Client: The target is a phosphoesterase from Bacillota: MSAEIIIASDSHGRSDVLHQLQKAYPEADLFLHCGDLEDSPTKFPGWVFVRGNNDWEPDMPEDRVLKIMNHKIYVCHSHRLPYRDKDKALAVRALENGCDIAIYGHTHVSKIERVNGVLEINPGSLLFPRDGNPPSYARLIFHDDGQTEAEIIFEPDWPFQESREDKKKNRGWNWFW

The starting minibinder is: MDDEFEIALRAVLREVTDPEEKRERLEAALRAYSARHEIPVSLFKMADRLLQAAEAEVERARQ

A model of the two together, with the target as the first chain:
């Protein structure tokens, strides 16, 4: 039996996408948000959150550990890790917690890489990527044969369309300058 | 500790008959469980599916 985690981050108030992801992946085992939600997490009870640097709601933990199949996953926003060598600092945090996978956000740059034996995943930003790519989320899949697959899904390939009302709200935010 | 969470969920299902109250109790339980530092994903998934079922029950009652 395979298992799947849908991973999003840095949505900065573009919160309706979280509902659309739940509808698109009805068989997912978990929906994970890596911080900077800038909305009430109580609106999204099927999601698991960590606190980002712009989150104000109480009861969002700074980090957490997920246990799935034979894997342990360390999750944090990473805003408290150094900018330089963030990947190595994150791997240390994961190993200290007995984790073979680490998932983070904050940078708005999607990335999948292996650092010191830890699989590190940043899903990018649901709103404002900083690397020229479209908005994105990630899929993490644990196959029955023991293989782990991770994939970044960019907005042109999203399995849903934003409603007209949501596009107006998000466009206003993006063009407020 | 996970047995406590599972027992609480089963008590809601057994004891609560009003669809709105069931949804509210399941949602509160899921939120409390999601605040834990360490989360067994299988138990979280079970709780979330129970909440989804309760939400559907509430929607059917409104129609």
């Amino acid at each position: 039996m395979s298992a799947e985690i849908i991973i999003a981050s840095d949505s900065h108030g573009r919160s309706d996408v979280l509902h659309q992801l739940q509808k698109a992946y009805p068989e997912a085992d978990l929906f994970l948000h890596c911080g900077d939600l800038e909305d009430s997490p109580t609106k999204f009870p099927g999601w698991v959150f960590v606190r980002g640097n712009n989150d104000w709601e109480p009861d969002m933990p700074e980090d957490r550990v997920l246990k799935i199949m034979n894997h342990k996953i360390y999750v944090c926003h990473s805003h408290r890790l150094p900018y330089r060598d963030k990947d190595k600092a994150l791997a240390v945090r994961a190993l200290e917690n007995g984790c073979d996978i680490a998932i983070y956000g904050h940078t708005h740059v999607s990335k999948i890489e292996r650092v010191n034996g830890v699989l590190e995943i940043n899903p990018g930003s649901l709103l404002f990527p900083r690397d020229g790519n479209p908005p994105s989320y990630a899929r993490l899949i644990f196959h029955d044969d023991g293989q782990t697959e991770a994939e970044i899904i960019f907005e042109p390939d999203w399995p849903f369309q934003e409603s007209r009302e949501d596009k107006k709200k998000n466009r206003g935010w993006n063009w407020f300058w | 500790m996970d047995d406590e969470f599972e027992i609480a969920l089963r008590a809601v299902l057994r004891e609560v008959t009003d669809p709105e109250e069931k949804r509210e109790r399941l949602e509160a339980a899921l939120r409390a469980y999601s605040a834990r530092h360490e989360i067994p994903v299988s138990l979280f998934k079970m709780a979330d599916r129970l909440l989804q079922a309760a939400e559907a029950e509430v929607e059917r009652a409104r129609q």

Consultant: All structures and binding effects discussed here are computed, not measured.

Client: What does F44→M do to the binder in the first round?

Consultant: It is predicted to weaken binding, so the start remains our reference, the best design so far. F44, in binder helix 3, rests against target L30, G46 and V48. With flexible methionine replacing the ring, the model finds no reliable placement for the binder.

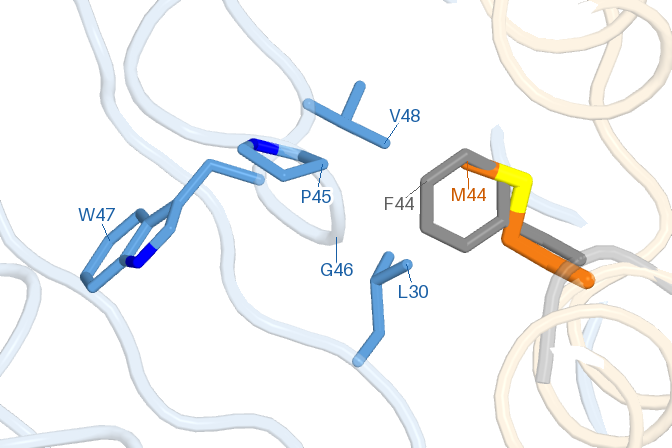
F44→M near target L30, G46 and V48, with the old side chain gray, the new one orange and target residues blue. The close-ups each come from a single predicted structure, whose polar contacts are dashed; the description keeps to bonds found in a majority of the models.

Client: And L30→P + R31→S + F44→I + R49→K?

Consultant: That design is far less likely to bind, by the model, and has no dependable pose. In the reference, binder L30 and R31 touch target P45 and T42, while R49 forms a salt bridge with target E27. Proline may disrupt helix 2, but no single mutation can be blamed.

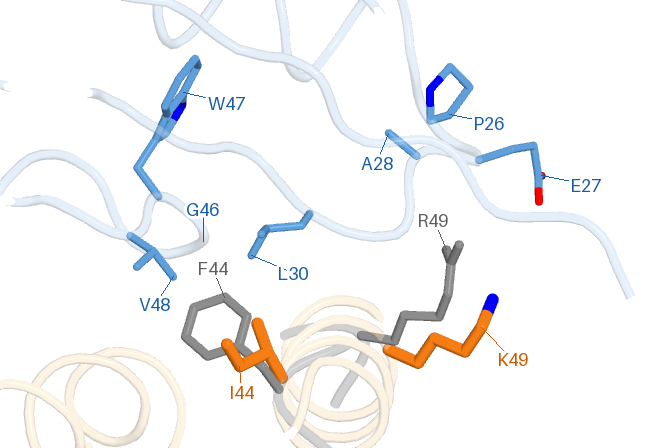
F44→I + R49→K with target P26, E27, L30 and V48.

Client: What about R31→L alone?

Consultant: Predicted binding is about the same, and the reference stays. Leucine keeps the helix 2 contact with target T42 and also reaches P45, without evident benefit.

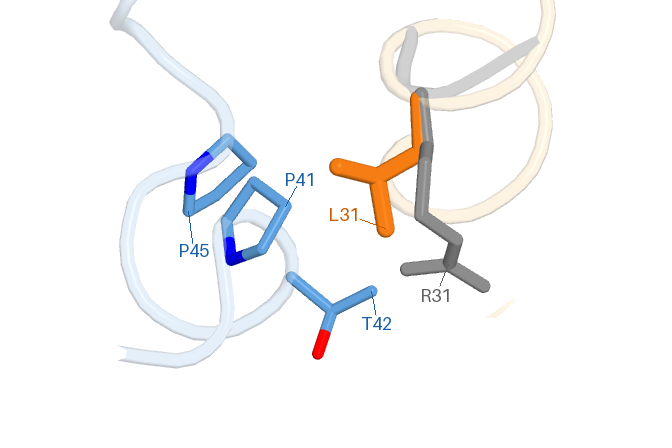
R31→L beside target P41, T42 and P45.

Client: How does R31→L + S34→A + H37→P + E38→T fare?

Consultant: It is predicted to strengthen binding and becomes the reference. L31 again reaches target P45, while A34 and P37 preserve backbone hydrogen bonds to target R64 and V65. The binder's loop gives up histidine's packing and its hydrogen bond to target D63. In the strand, T38 still lies against target V65 and K67 but lacks the salt bridge, and I39 leaves target R64. Those contacts seem dispensable here, though the source of the gain is unresolved.

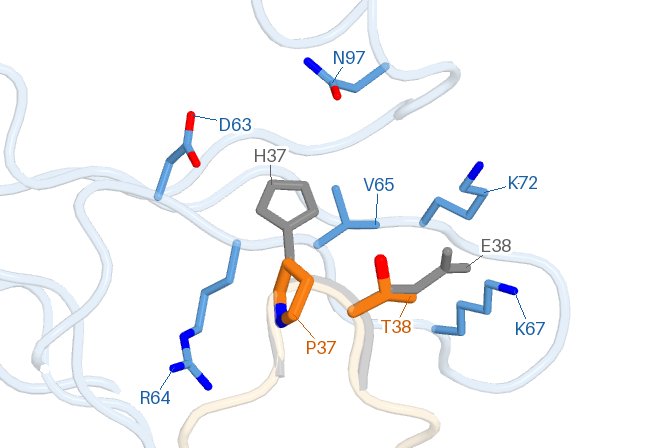
H37→P + E38→T with target D63, R64, V65 and K67.

Client: What happens with E27→H + A34→N + A35→E + V41→M?

Consultant: Binding is predicted to weaken greatly, with no trustworthy complex. Binder V41, in helix 3, sits among target D29, L30, K67 and I68 and bonds to K67 backbone to backbone. A longer methionine might crowd that site, but the helix 2 mutations could also be responsible.

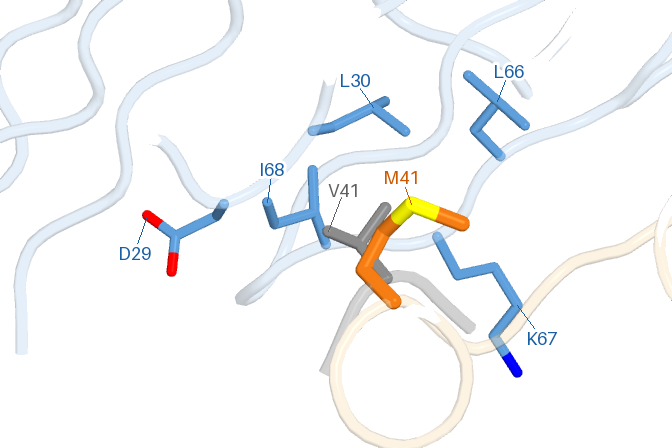
V41→M among target D29, L30, K67 and I68.

Client: And L30→M + D48→S?

Consultant: The model makes this pair less likely to bind. Binder M30 still meets target P45, while S48 in helix 3 loses aspartate's faint contact with target G46. I39 regains target R64. These small shifts don't clearly explain the decline.

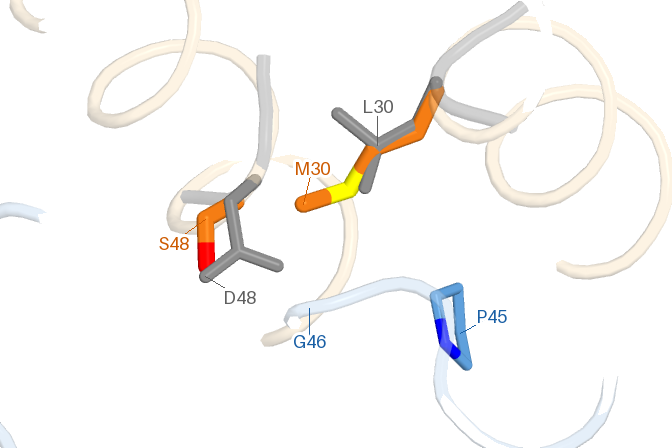
L30→M + D48→S near target P45 and G46.

Client: What does E27→F + L51→I give?

Consultant: A large predicted weakening of binding. Binder E27 and L51 approach target P45 from helices 2 and 3. A bulky ring or a side chain branched near the backbone may fit poorly there, but the pose is too uncertain to tell.

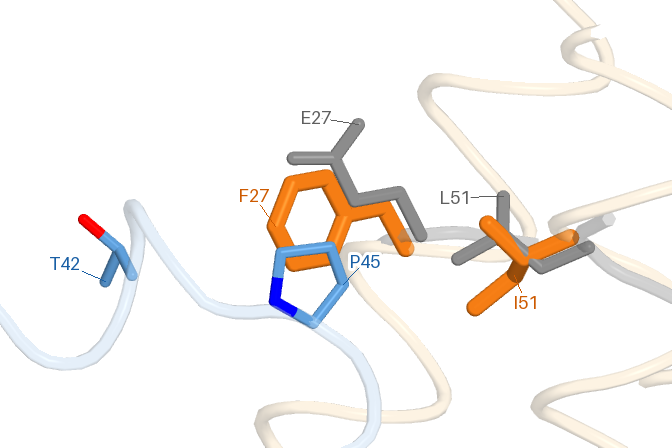
E27→F + L51→I with target T42 and P45.

Client: How about A34→S + A35→E?

Consultant: This is less likely to bind, by the model. Serine retains the backbone hydrogen bond to target R64. Binder A35, in helix 2, only grazes target P61 and R64, and glutamate there puts negative charge near target D59, which suggests repulsion.

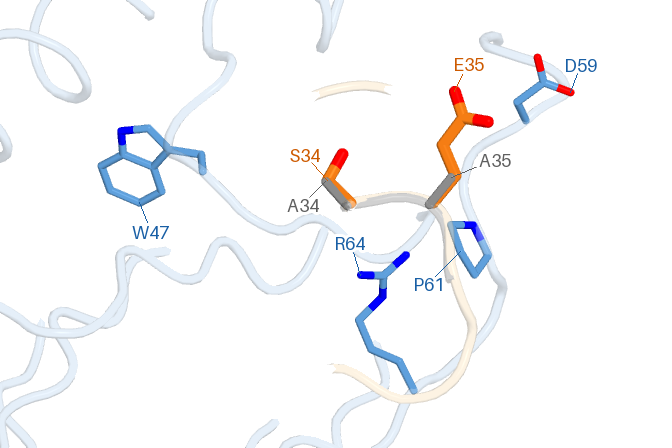
A34→S + A35→E near target D59, P61 and R64.

Client: What about the binder's L30→N?

Consultant: It is predicted to weaken binding. Asparagine makes no lasting target contact, and neighboring L31 also loses target P45. That proline's nonpolar ring probably suits leucine better than a polar amide.

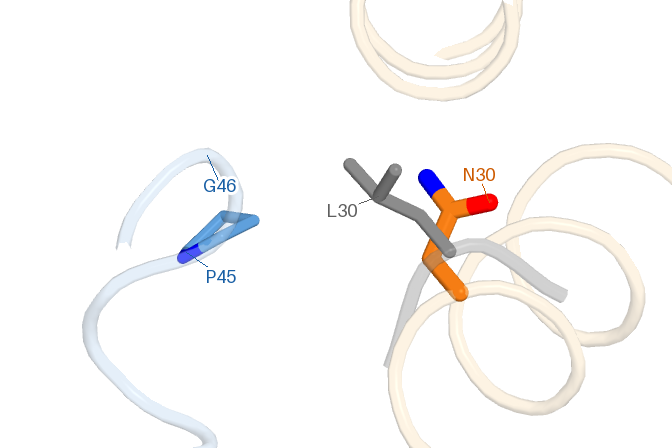
L30→N beside target P45 and G46.

Client: And L30→R?

Consultant: The design is far less likely to bind, by the model. Arginine itself reaches target P45, and I39 regains target R64, but binder L31 and L51 lose P45, and L31 also loses target T42. The long, charged side chain seems to unsettle the surrounding leucines.

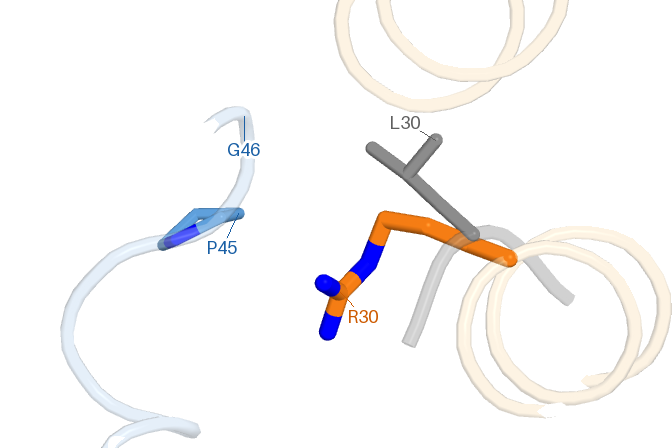
L30→R beside target P45 and G46.

Client: What comes of R36→N + P40→A?

Consultant: It is predicted to weaken binding sharply, leaving no credible pose. In the reference, loop residue R36 makes a backbone hydrogen bond to target R64, and P40 in the strand just brushes target K67. Altered backbone preferences might matter, but the contacts don't explain so large a loss.

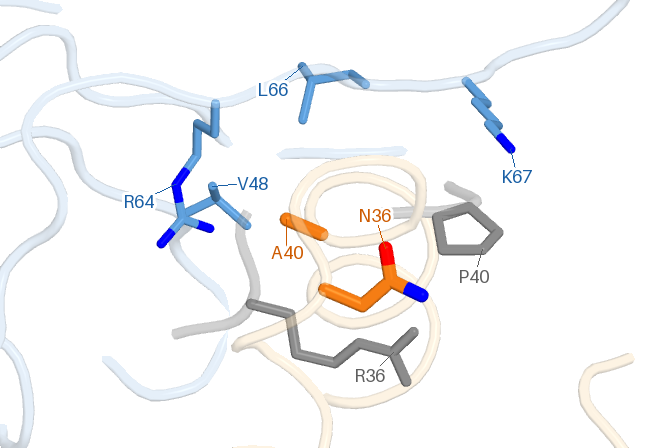
R36→N + P40→A laid onto the reference's pose, with target V48, R64, L66 and K67.

Client: What does D48→Y do?

Consultant: It makes the design more likely to bind, by the model, and this becomes the reference. Where aspartate hardly reached target G46, tyrosine lies against P45 and G46 and hydrogen-bonds to target Q22. A broad ring with a polar tip plausibly suits this spot, even though binder I39 loses contact with target V48.

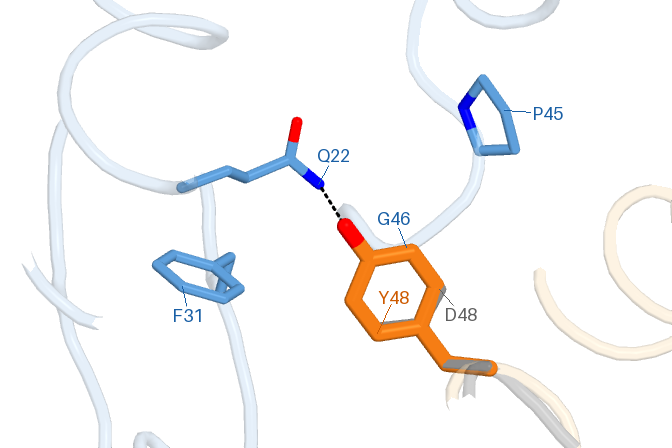
D48→Y with target Q22, F31, P45 and G46.

Client: And R36→S?

Consultant: Predicted binding hardly changes, so the reference keeps arginine. Serine maintains the backbone hydrogen bond to target R64, suggesting that the long side chain is unnecessary. Binder I39 trades packing against target L66 for V48.

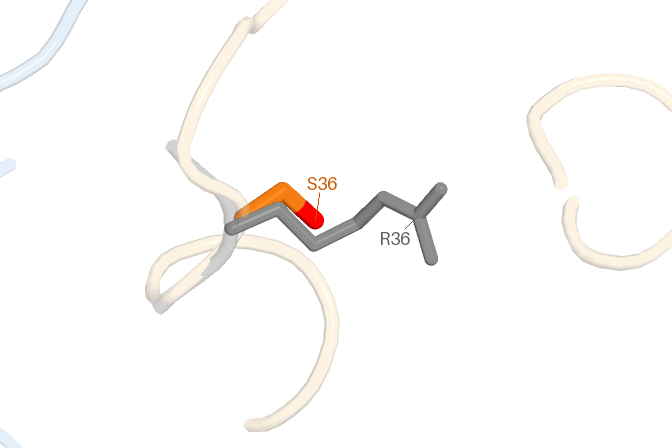
R36→S on the binder, with no target residue close enough to draw.

Client: How does E27→A + L51→V turn out?

Consultant: It is predicted to weaken binding. Both binder side chains become shorter, and neither stays in touch with target P45. Reach probably matters, though this round cannot separate the two positions.

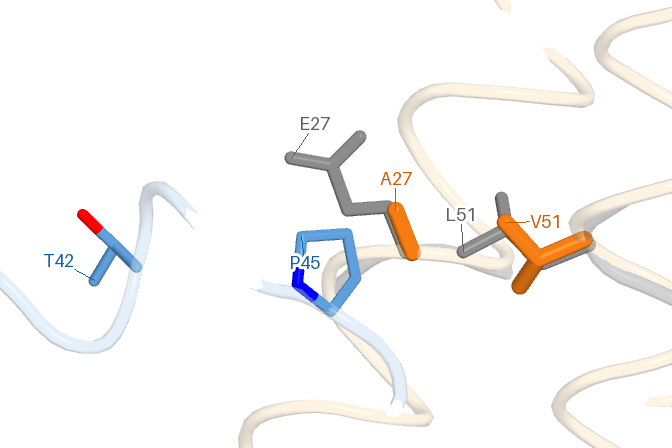
E27→A + L51→V near target T42 and P45.

Client: What about P40→N + F44→M?

Consultant: The pair is predicted to strengthen binding and is carried forward as the reference. Like the residues they replace, N40 skims target K67 and M44 rests against target L30, G46 and V48, so the contacts don't explain the gain. Since F44→M alone was unfavorable in the starting design, either N40 or the mutations adopted in between may make the difference.

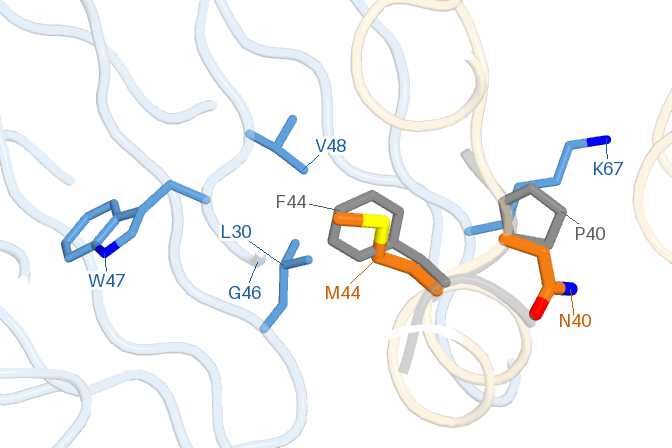
P40→N + F44→M with target L30, G46, V48 and K67.

Client: And R36→S + M46→R?

Consultant: The design is about as likely to bind, by the model, and neither mutation is kept. S36 again holds the backbone bond to target R64. Binder position 46, in helix 3, has no persistent target contact with either side chain.

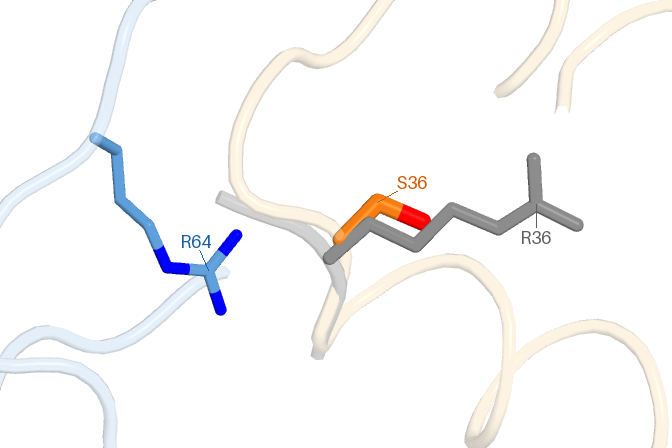
R36→S near target R64.

Client: What happens with Y48→Q?

Consultant: Binding is predicted to weaken greatly. Glutamine hydrogen-bonds to the backbone of target G46, but loses the bond to target Q22 and the packing over P45 and G46. A polar group alone apparently cannot replace tyrosine's ring and reach.

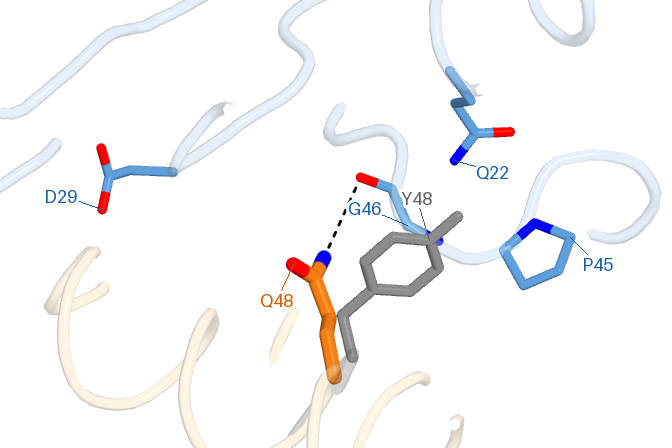
Y48→Q with target Q22, D29, P45 and G46.

Client: What about I7→R + K22→R?

Consultant: Predicted binding is essentially unchanged, and the reference stands. These positions, in binder helices 1 and 2, make no sustained contact with the target before or after.

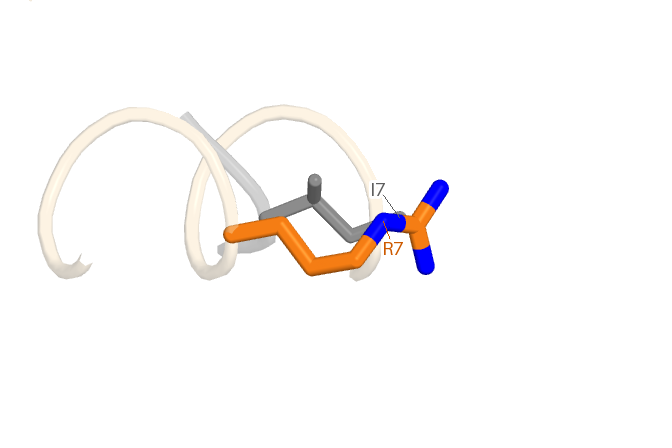
I7→R on the binder, with no target residue close enough to draw.

Client: Which design is best overall?

Consultant: The one carrying R31→L + S34→A + H37→P + E38→T + P40→N + F44→M + D48→Y. By the model, it is far more likely to bind than the start, and its interface is confidently predicted. Its sequence is: MDDEFEIALRAVLREVTDPEEKRERLEAALLAYAARPTINVSLMKMAYRLLQAAEAEVERARQ

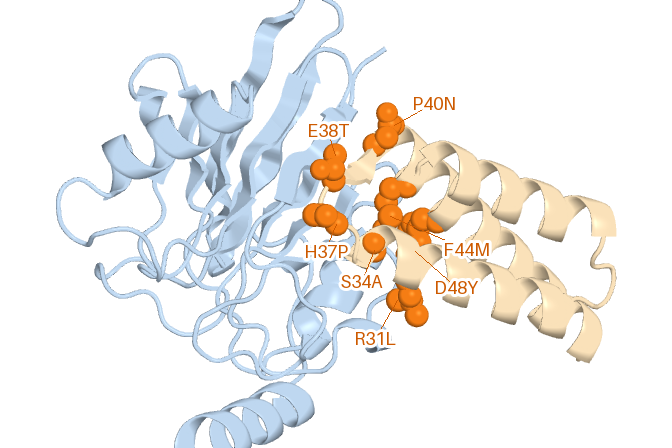
The whole final complex, with the target pale blue, the binder pale orange and side chains that differ from the start as orange spheres.

Client: So what does this target want from a binder?

Consultant: The predictions favor backbone pairing combined with nonpolar packing. Binder A34, R36, P37, I39 and V41 make backbone hydrogen bonds along target R64, V65 and K67, and position 36 accepts serine too. Hydrophobic I39, V41 and M44 cover target L30, V48, L66 and I68, although methionine at 44 is favored only in the later design, alongside N40. Binder K45 forms a salt bridge with target D29, and R49 bonds to the backbone of target P26, but neither is tested alone.

Around target P45, the predictions favor leucines at binder positions 30, 31 and 51, with E27 retained. The clearest single preference is tyrosine at 48, covering target P45 and G46 while reaching Q22. They disfavor glutamine there, and asparagine or arginine at binder position 30. Less certainly, because those mutations came in pairs, they disfavor shortening binder residues 27 and 51 or placing an acidic side chain at 35, near target D59.